The target is glutaredoxin: MAMTKTKELVSSNAVVVFSKTYCPYCTSVKKLLDQLGAKYKVVELDTESDGSEIQTALAEWTGQRTVPNVFIGGKHIGGCDSTTAKHSQGQLVPLLTEAGAV

The starting antibody Fv, numbered sequentially along each chain: VH: EVQLVQSGAEVKKPGSSVKVSCKASGGTFSNFTISWVRQAPGQGLEWMGGIFIMFGLANYAQKFQGRVTITADESTSTAYMELSSLRSEDTAVYYCARHLPDDYVLASWGQGTLVTVSS VL: NFMLTQPHSVSESPGKTVTISCTRSSGSILKSYIYWYQQRPGSAPTTVIYRENERPSGVPDRFSGSIDSSSNSASLTISGLKTEDEADYYCQSYEESRQPTVFGGGTKLTVL

Here is the predicted structure of the unmutated complex.
């Protein structure tokens, strides 16, 4: 049930950030995406009634339990470090463009 | 492979401050998250705070809030931890450590810096 | 926040198996990864288990990690104990918060 919802969130949005409202790394990723003019969906796992089930599904599906957990064009990007590394390497904007988020 | 080399041991008086450095080599420093962990003699590991270098985003343990400042200098690939208003209870080995990407594991540790606070 | 509780010390004979527990005080242990560190006297800690039960390169396969959700605990198991395994062992977890790192109190392993 949570796995199906998680996969639907990812497949139906150009960018999804699984997040927690109190997480500084989540805030940093959102700021980066805002600075790039990207459109993205945020799922705040600490406010979702099934947030911990979604987080468990993400861990089973991707091997990443941590937040932020970022998907672009249905592709698992990773967390804050992975997203910022792709940006530093000049790869993030092309991924966002291909997904239609910028 | 990321390596972390810390500044040398220090002896300090109560009421003074100490600033420990942690120079990184390997990897891309701006993408690192560095934590500072201390260990008093015969005691366990105690997290003090950390910094995500790219945004200068520092977080501190509540116990140290107001006494600790964690910074980084990207031009020298060096992180710093400054602890003020030193007391004898602050005598400890201070470690810097780097988290693996997207993870909280502390995979690369500096050699440690002994700070002794005595009159 | 939560605490991680470890036994203060454990001991066992060479060749035997020891298990070191790490119990989370509040919130499910399944919500976060558990990491294990070995620290020999005078040295920095080194990772022996990260995420559930993954071993870094160079860590013998006689080191394993496990989670028991019913007791809300993690365990480090060391089989085929060697005298070189005598060290302090720390578990660590996190919350995605302003204080993201929580250590257990540490366990001194003695190999008799």
């Amino acid at each position: 049930m949570a796995m199906t919802k998680t996969k639907e969130l990812v497949s139906s949005n150009a960018v999804v950030v699984f997040s927690k409202t109190y997480c500084p790394y989540c805030t940093s990723v959102k700021k980066l995406l805002d600075q790039l003019g990207a459109k993205y969906k945020v799922v705040e796992l600490d406010t979702e009634s099934d947030g911990s089930e979604i987080q468990t599904a993400l861990a089973e599906w991707t091997g990443q339990r941590t937040v932020p957990n970022v998907f672009i064009g249905g592709k698992h990007i990773g967390g804050c470090d992975s997203t910022t590394a792709k940006h530093s390497q000049g790869q993030l904007v092309p991924l966002l463009t291909e997904a239609g988020a910028v | 492979e990321v390596q972390l080399v810390q500044s040398g041991a220090e002896v300090k008086k109560p009421g003074s401050s100490v600033k420990v450095s942690c120079k990184a080599s390997g990897g891309t420093f701006s993408n690192f998250t560095i934590s500072w962990v201390r260990q008093a003699p015969g005691q366990g590991l105690e997290w003090m705070g950390g910094i995500f270098i790219m945004f200068g985003l520092a977080n501190y343990a509540q116990k140290f809030q107001g006494r600790v400042t964690i910074t980084a200098d990207e031009s020298t690939s060096t992180a710093y931890m400054e602890l003020s208003s030193l007391r004898s209870e602050d005598t400890a080995v201070y470690y810097c450590a780097r988290h693996l990407p997207d993870d909280y594991v502390l995979a690369s540790w500096g050699q440690g810096t002994l700070v002794t606070v005595s009159s | 926040n939560f605490m991680l509780t470890q036994p203060h010390s454990v001991s066992e004979s060479p060749g035997k198996t020891v298990t070191i527990s790490c119990t989370r005080s509040s919130g499910s242990i399944l919500k976060s990864y558990i990491y294990w560190y070995q620290q020999r006297p005078g040295s920095a800690p080194t990772t022996v288990i990260y995420r559930e039960n993954e071993r870094p390169s160079g860590v013998p396969d006689r080191f394993s990690g496990s989670i028991d959700s019913s007791s809300n605990s993690a365990s480090l198991t060391i089989s085929g104990l060697k005298t070189e395994d005598e060290a302090d062992y720390y578990c660590q977890s996190y919350e995605e918060s302003r204080q993201p790192t929580v250590f257990g109190g540490g366990t001194k392993l003695t190999v008799l």

All structures and binding effects described here are computed predictions rather than laboratory measurements.

## Light E96A

Does light E96A improve complementarity with the target? No, predicted binding worsens sharply. In CDR-L3, Glu96 forms a salt bridge with target Lys20 and a hydrogen bond to the backbone of target Val67. Alanine can make neither, which probably explains why the mutant cannot be placed reliably. The starting design remains the template, the best design so far.

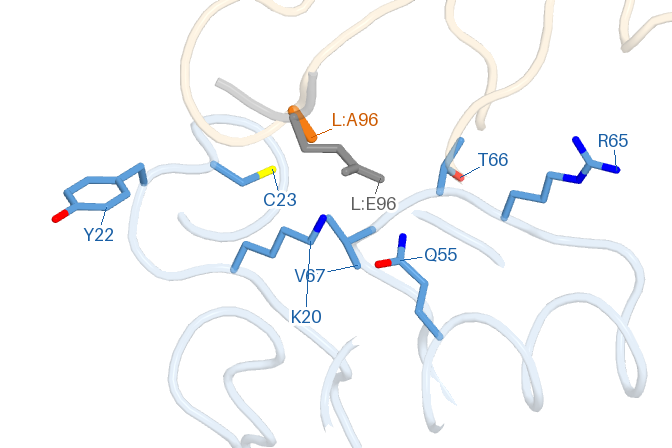
Light E96A near target Lys20 and Val67, with the old side chain gray, the new one orange and the target blue. Only one of the repeated predictions is pictured each time, with dashes for its possible hydrogen bonds; a bond that most other predictions lack is treated as absent in the text.

## Heavy P101S

Does heavy P101S damage the interface? No, it is predicted to benefit binding. Pro101 in CDR-H3 only grazes target Asp81. Serine hydrogen-bonds to that residue through both side chain and backbone, and rests against target Tyr25. Proline has neither a hydroxyl nor a backbone NH, so these donors plausibly explain the gain. This mutant becomes the template.

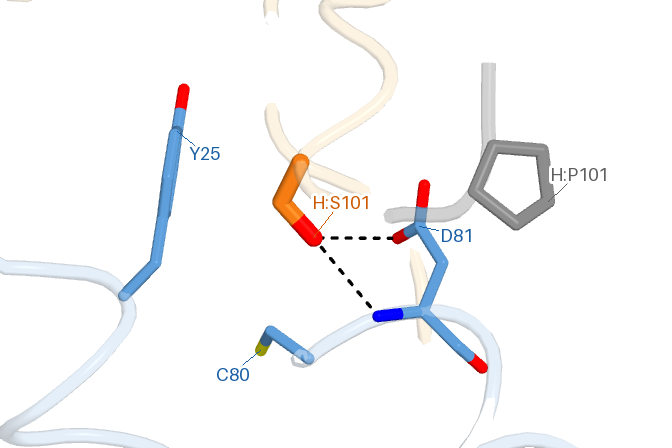
Heavy P101S beside target Tyr25 and Asp81, with the old binder laid onto the new pose.

## Heavy S101K + light R98Y

Does heavy S101K + light R98Y help or hurt? It hurts predicted binding. Heavy Lys101 loses serine's hydrogen bonds and hardly reaches target Asp81, despite their opposite charges. In CDR-L3, light Tyr98 gives up arginine's contact with target Tyr22. Either loss could be responsible.

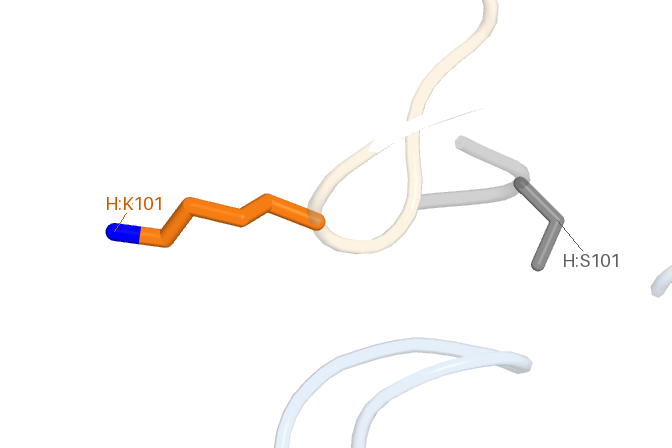
Heavy S101K, with the old binder laid onto the new pose.

## Heavy S101D

Would heavy S101D bind better or worse than the template? Far worse, by prediction. Aspartate still touches target Asp81, but replaces the hydrogen bonds with a close meeting of negative charges. The position seems to suit a small, neutral donor, and Ser101 stays.

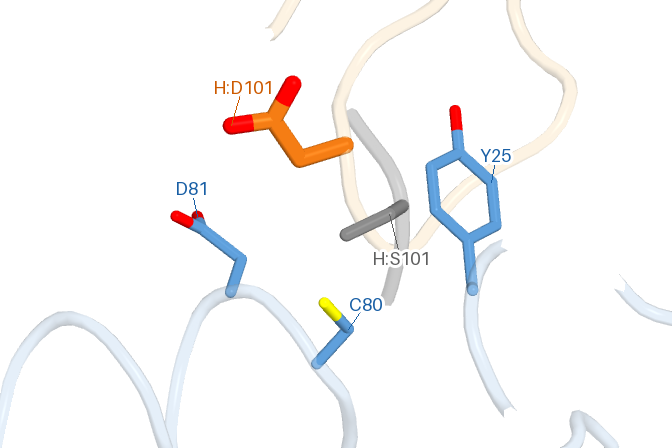
Heavy S101D beside target Tyr25, Cys80 and Asp81.

## Heavy F52Y

Does heavy F52Y weaken the interaction? Yes, the modelled interaction weakens greatly. Phe52 in CDR-H2 lies against target Ser28, Cys80 and Thr84, all in helices. With tyrosine, no dependable binding arrangement emerges, perhaps because the added hydroxyl lacks room or a partner.

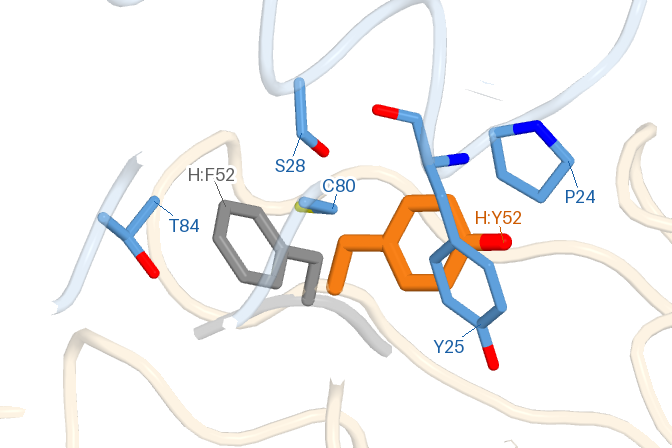
Heavy F52Y laid onto the template's pose, near target Ser28, Cys80 and Thr84.

## Light Y33L + R98S

Would light Y33L + R98S hurt the binder's grip? Yes, binding is expected to be much weaker. Tyr33 in CDR-L1 hydrogen-bonds to the backbone of target Gly63 and covers target Arg65 and Thr66, while light Arg98 touches target Tyr22. Leucine lacks the ring and hydroxyl, and serine lacks the reach. The mutant's placement is uncertain, and the two effects cannot be separated.

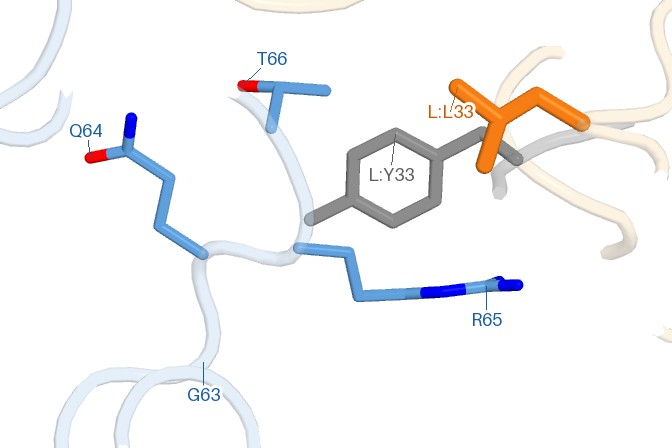
Light Y33L beside target Gly63, Arg65 and Thr66.

## Heavy N31F

Does heavy N31F improve the fit at the interface? No, computed binding is far worse. Asn31 in CDR-H1 touches target Thr84 and hydrogen-bonds to target Ser88. Phenylalanine contacts both but loses the bond, suggesting that bulk is no substitute for a polar partner on this helix.

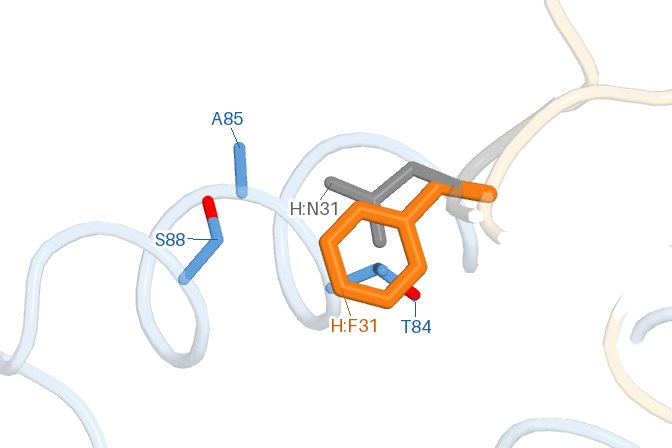
Heavy N31F beside target Thr84, Ala85 and Ser88.

## Heavy L100Q + light K31N

Is heavy L100Q + light K31N damaging to the interface? Yes, predicted binding suffers badly. Heavy position 100 in CDR-H3 only brushes target Asp81 with either side chain, and light position 31 in CDR-L1 has no lasting target contact before or after. The contacts do not explain this result.

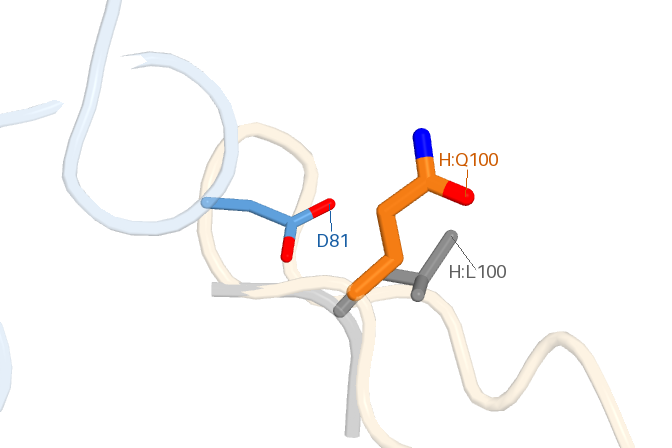
Heavy L100Q near target Asp81.

## Heavy L57I + light K31R

Does heavy L57I + light K31R help or hurt? It hurts greatly in the prediction. In CDR-H2, heavy Ile57 keeps leucine's contact with target Ser28 but loses target Lys31, possibly because it branches closer to the backbone. Light Arg31 gains only glancing contact with target Ser52 and Arg65. Such small shifts leave the size of the drop unexplained.

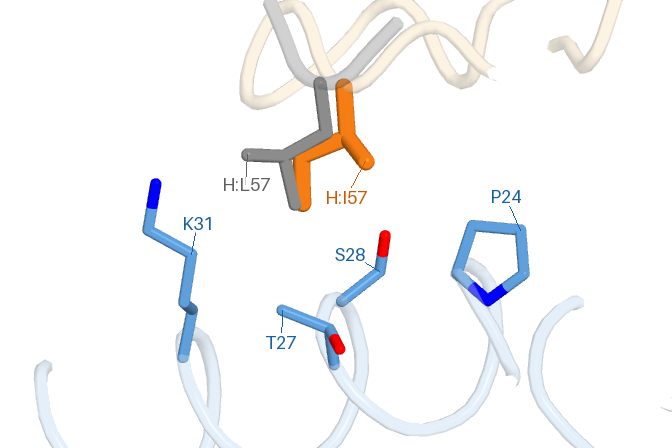
Heavy L57I near target Ser28 and Lys31.

## Heavy T33L

Would the heavy T33L mutant bind better or worse than the template? It is predicted to bind much worse. Thr33 in CDR-H1 sits against target Tyr25, and with leucine the complex has no convincing arrangement. The larger, nonpolar side chain may crowd the tyrosine.

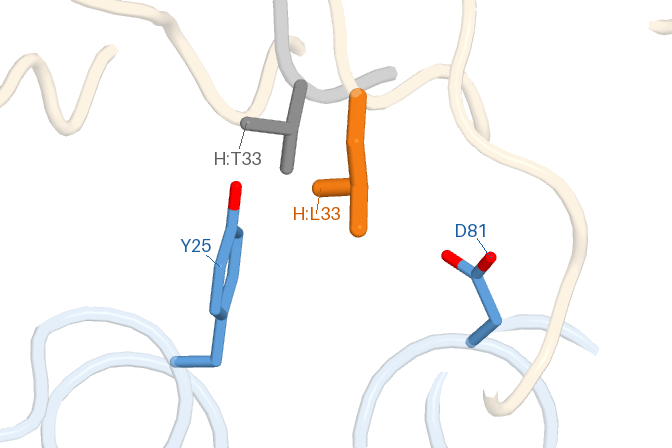
Heavy T33L near target Tyr25 and Asp81.

## Heavy D102S

Does heavy D102S weaken the interaction with the target? Yes, the computed loss is large. Asp102 in CDR-H3 hydrogen-bonds to the backbone of target Cys80, Asp81 and Ser82, where a helix begins. Free NH groups at a helix start suit a carboxylate, which apparently outweighs the like charge of target Asp81. With the shorter, neutral serine, the binder finds no reliable position.

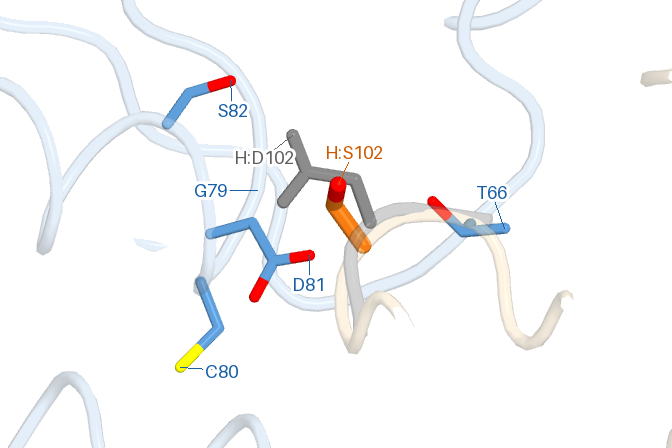
Heavy D102S beside target Cys80, Asp81 and Ser82.

## Heavy Y104Q

Would heavy Y104Q loosen the binder's grip? Yes, predicted binding falls steeply. Tyr104 in CDR-H3 presses against target Tyr25 and Thr66 and hydrogen-bonds to the backbone of target Val67. Glutamine is polar too, but presumably cannot replace the rigid ring that positions the hydroxyl, and the mutant's placement is unresolved.

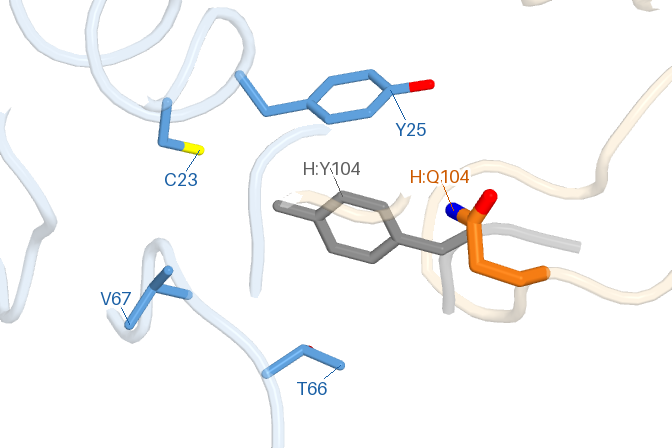
Heavy Y104Q near target Tyr25, Thr66 and Val67.

## Heavy Y104T + light Y94R

Does heavy Y104T + light Y94R improve complementarity? No, modelled binding worsens greatly. Heavy Tyr104 and light Tyr94, in CDR-L3, both lean on target Thr66, and without these rings no trustworthy complex emerges. The previous mutant suggests that losing Tyr104 could suffice, so the effect of light Arg94 is unknown.

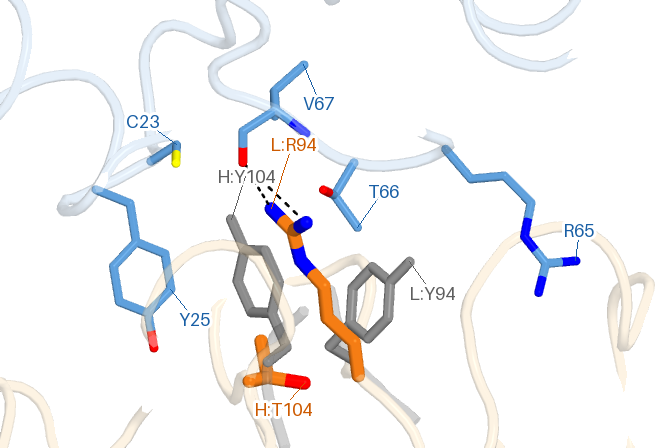
Heavy Y104T + light Y94R near target Tyr25, Thr66 and Val67.

## Heavy F55Q

Can you tell whether heavy F55Q damages the interface? Yes, binding is expected to suffer severely. Phe55 in CDR-H2 lies along a target helix at Lys31, Leu32 and Gln35. Glutamine merely skims target Pro24 and Thr27, and heavy Phe52 shifts off target Ser28 and Cys80. The hydrophobic ring probably anchors this loop.

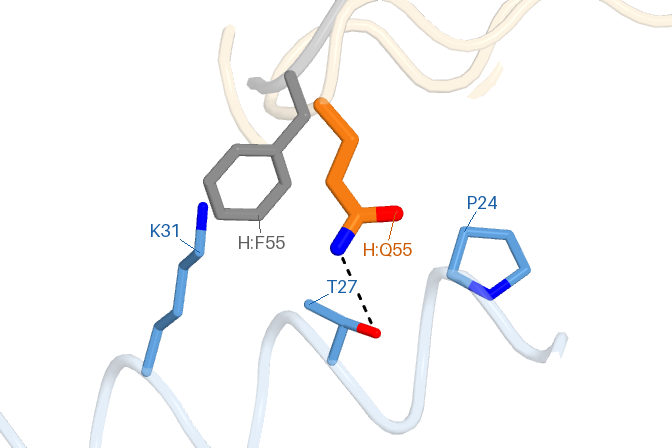
Heavy F55Q near target Pro24, Thr27 and Lys31, with the old binder laid onto the new pose.

## Heavy H99E

Does heavy H99E help or hurt? It helps predicted binding greatly. In CDR-H3, Glu99 keeps histidine's hydrogen bond to target Tyr25 and adds packing against it. A carboxylate may be the better acceptor for the tyrosine hydroxyl. Heavy Asp102 also gains a bond to the backbone of target Gly79, although heavy Leu57 leaves target Ser28 and Lys31. H99E joins P101S in the template.

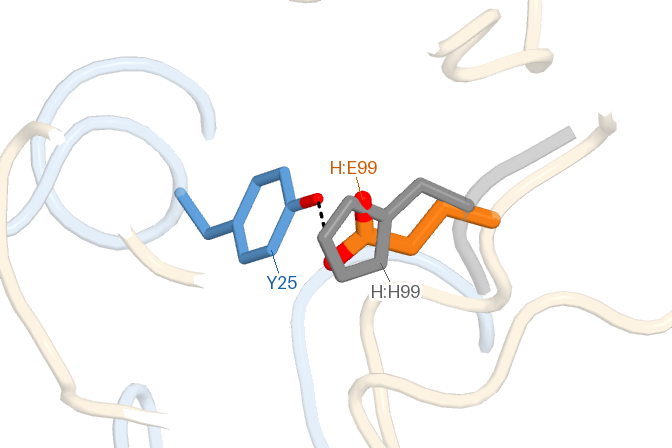
Heavy H99E beside target Tyr25.

## Light K31S + S32N

Would light K31S + S32N bind better or worse than the template? Better, according to the prediction. Both new CDR-L1 residues only graze target Arg65, and the backbone hydrogen bond from light Ser32 is lost. Elsewhere, heavy Thr33 gains a hydrogen bond to target Tyr25, and heavy Phe55 reaches target Gln35. Removing a positive charge near the arginine may help, but the local contacts give no clear explanation and neither mutation is tested alone. Both enter the template.

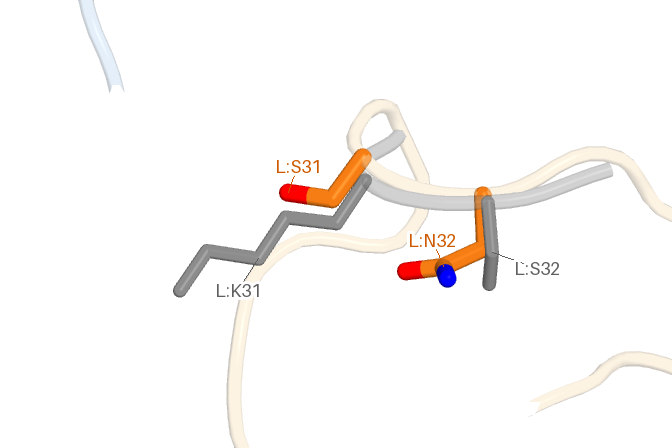
Light K31S + S32N in close-up.

## Light E96K

Does light E96K weaken the interaction? Yes, it is predicted to be far weaker. Glu96 pairs with target Lys20 and hydrogen-bonds to target Gln55 and the backbone of target Val67. Lysine holds no stable contact, probably because it cannot accept those bonds and faces a like charge. Together with E96A, this points to a need for the carboxylate, and Glu96 stays.

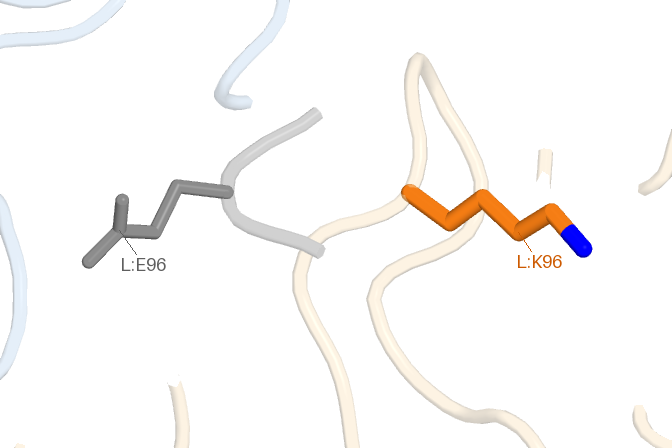
Light E96K, with the old binder laid onto the new pose.

## What does this target want from a binder?

The best design carries heavy H99E + P101S and light K31S + S32N, and is predicted to bind far better than the start.

Its sequence: VH: EVQLVQSGAEVKKPGSSVKVSCKASGGTFSNFTISWVRQAPGQGLEWMGGIFIMFGLANYAQKFQGRVTITADESTSTAYMELSSLRSEDTAVYYCARELSDDYVLASWGQGTLVTVSS VL: NFMLTQPHSVSESPGKTVTISCTRSSGSILSNYIYWYQQRPGSAPTTVIYRENERPSGVPDRFSGSIDSSSNSASLTISGLKTEDEADYYCQSYEESRQPTVFGGGTKLTVL

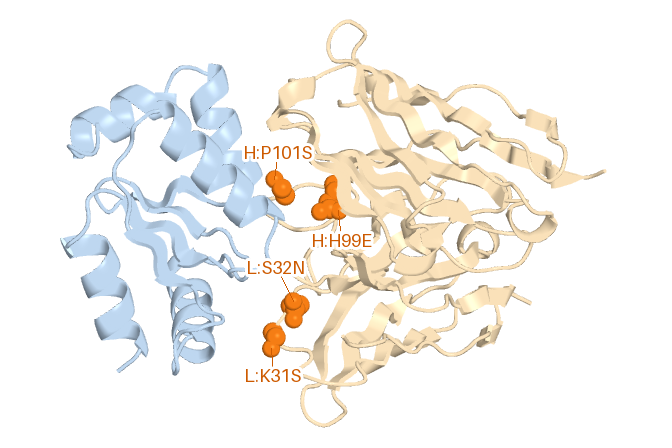
The final complex, with the target pale blue, the binder pale orange and the mutated side chains as orange spheres.

The predictions favor precisely placed polar groups in CDR-H3: heavy Glu99 against target Tyr25, a small neutral donor at heavy 101 for target Asp81, and heavy Asp102 at the start of the helix at target Cys80. They also favor an acid at light 96 facing target Lys20, and a hydrogen-bonding side chain at heavy 31 for target Ser88.

Aromatic rings supply much of the modelled packing: phenylalanines at heavy 52 and 55 against the target's helices, and heavy Tyr104 against target Tyr25 and Thr66. Light Tyr33 and Tyr94 also look worth keeping, though each is changed only alongside another mutation.

The predictions argue against removing the acids at heavy 102 and light 96, adding one at heavy 101, or trading the heavy-chain rings for glutamine. Extra bulk at heavy 31 or 33 is also disfavored, as is even an added hydroxyl on heavy Phe52.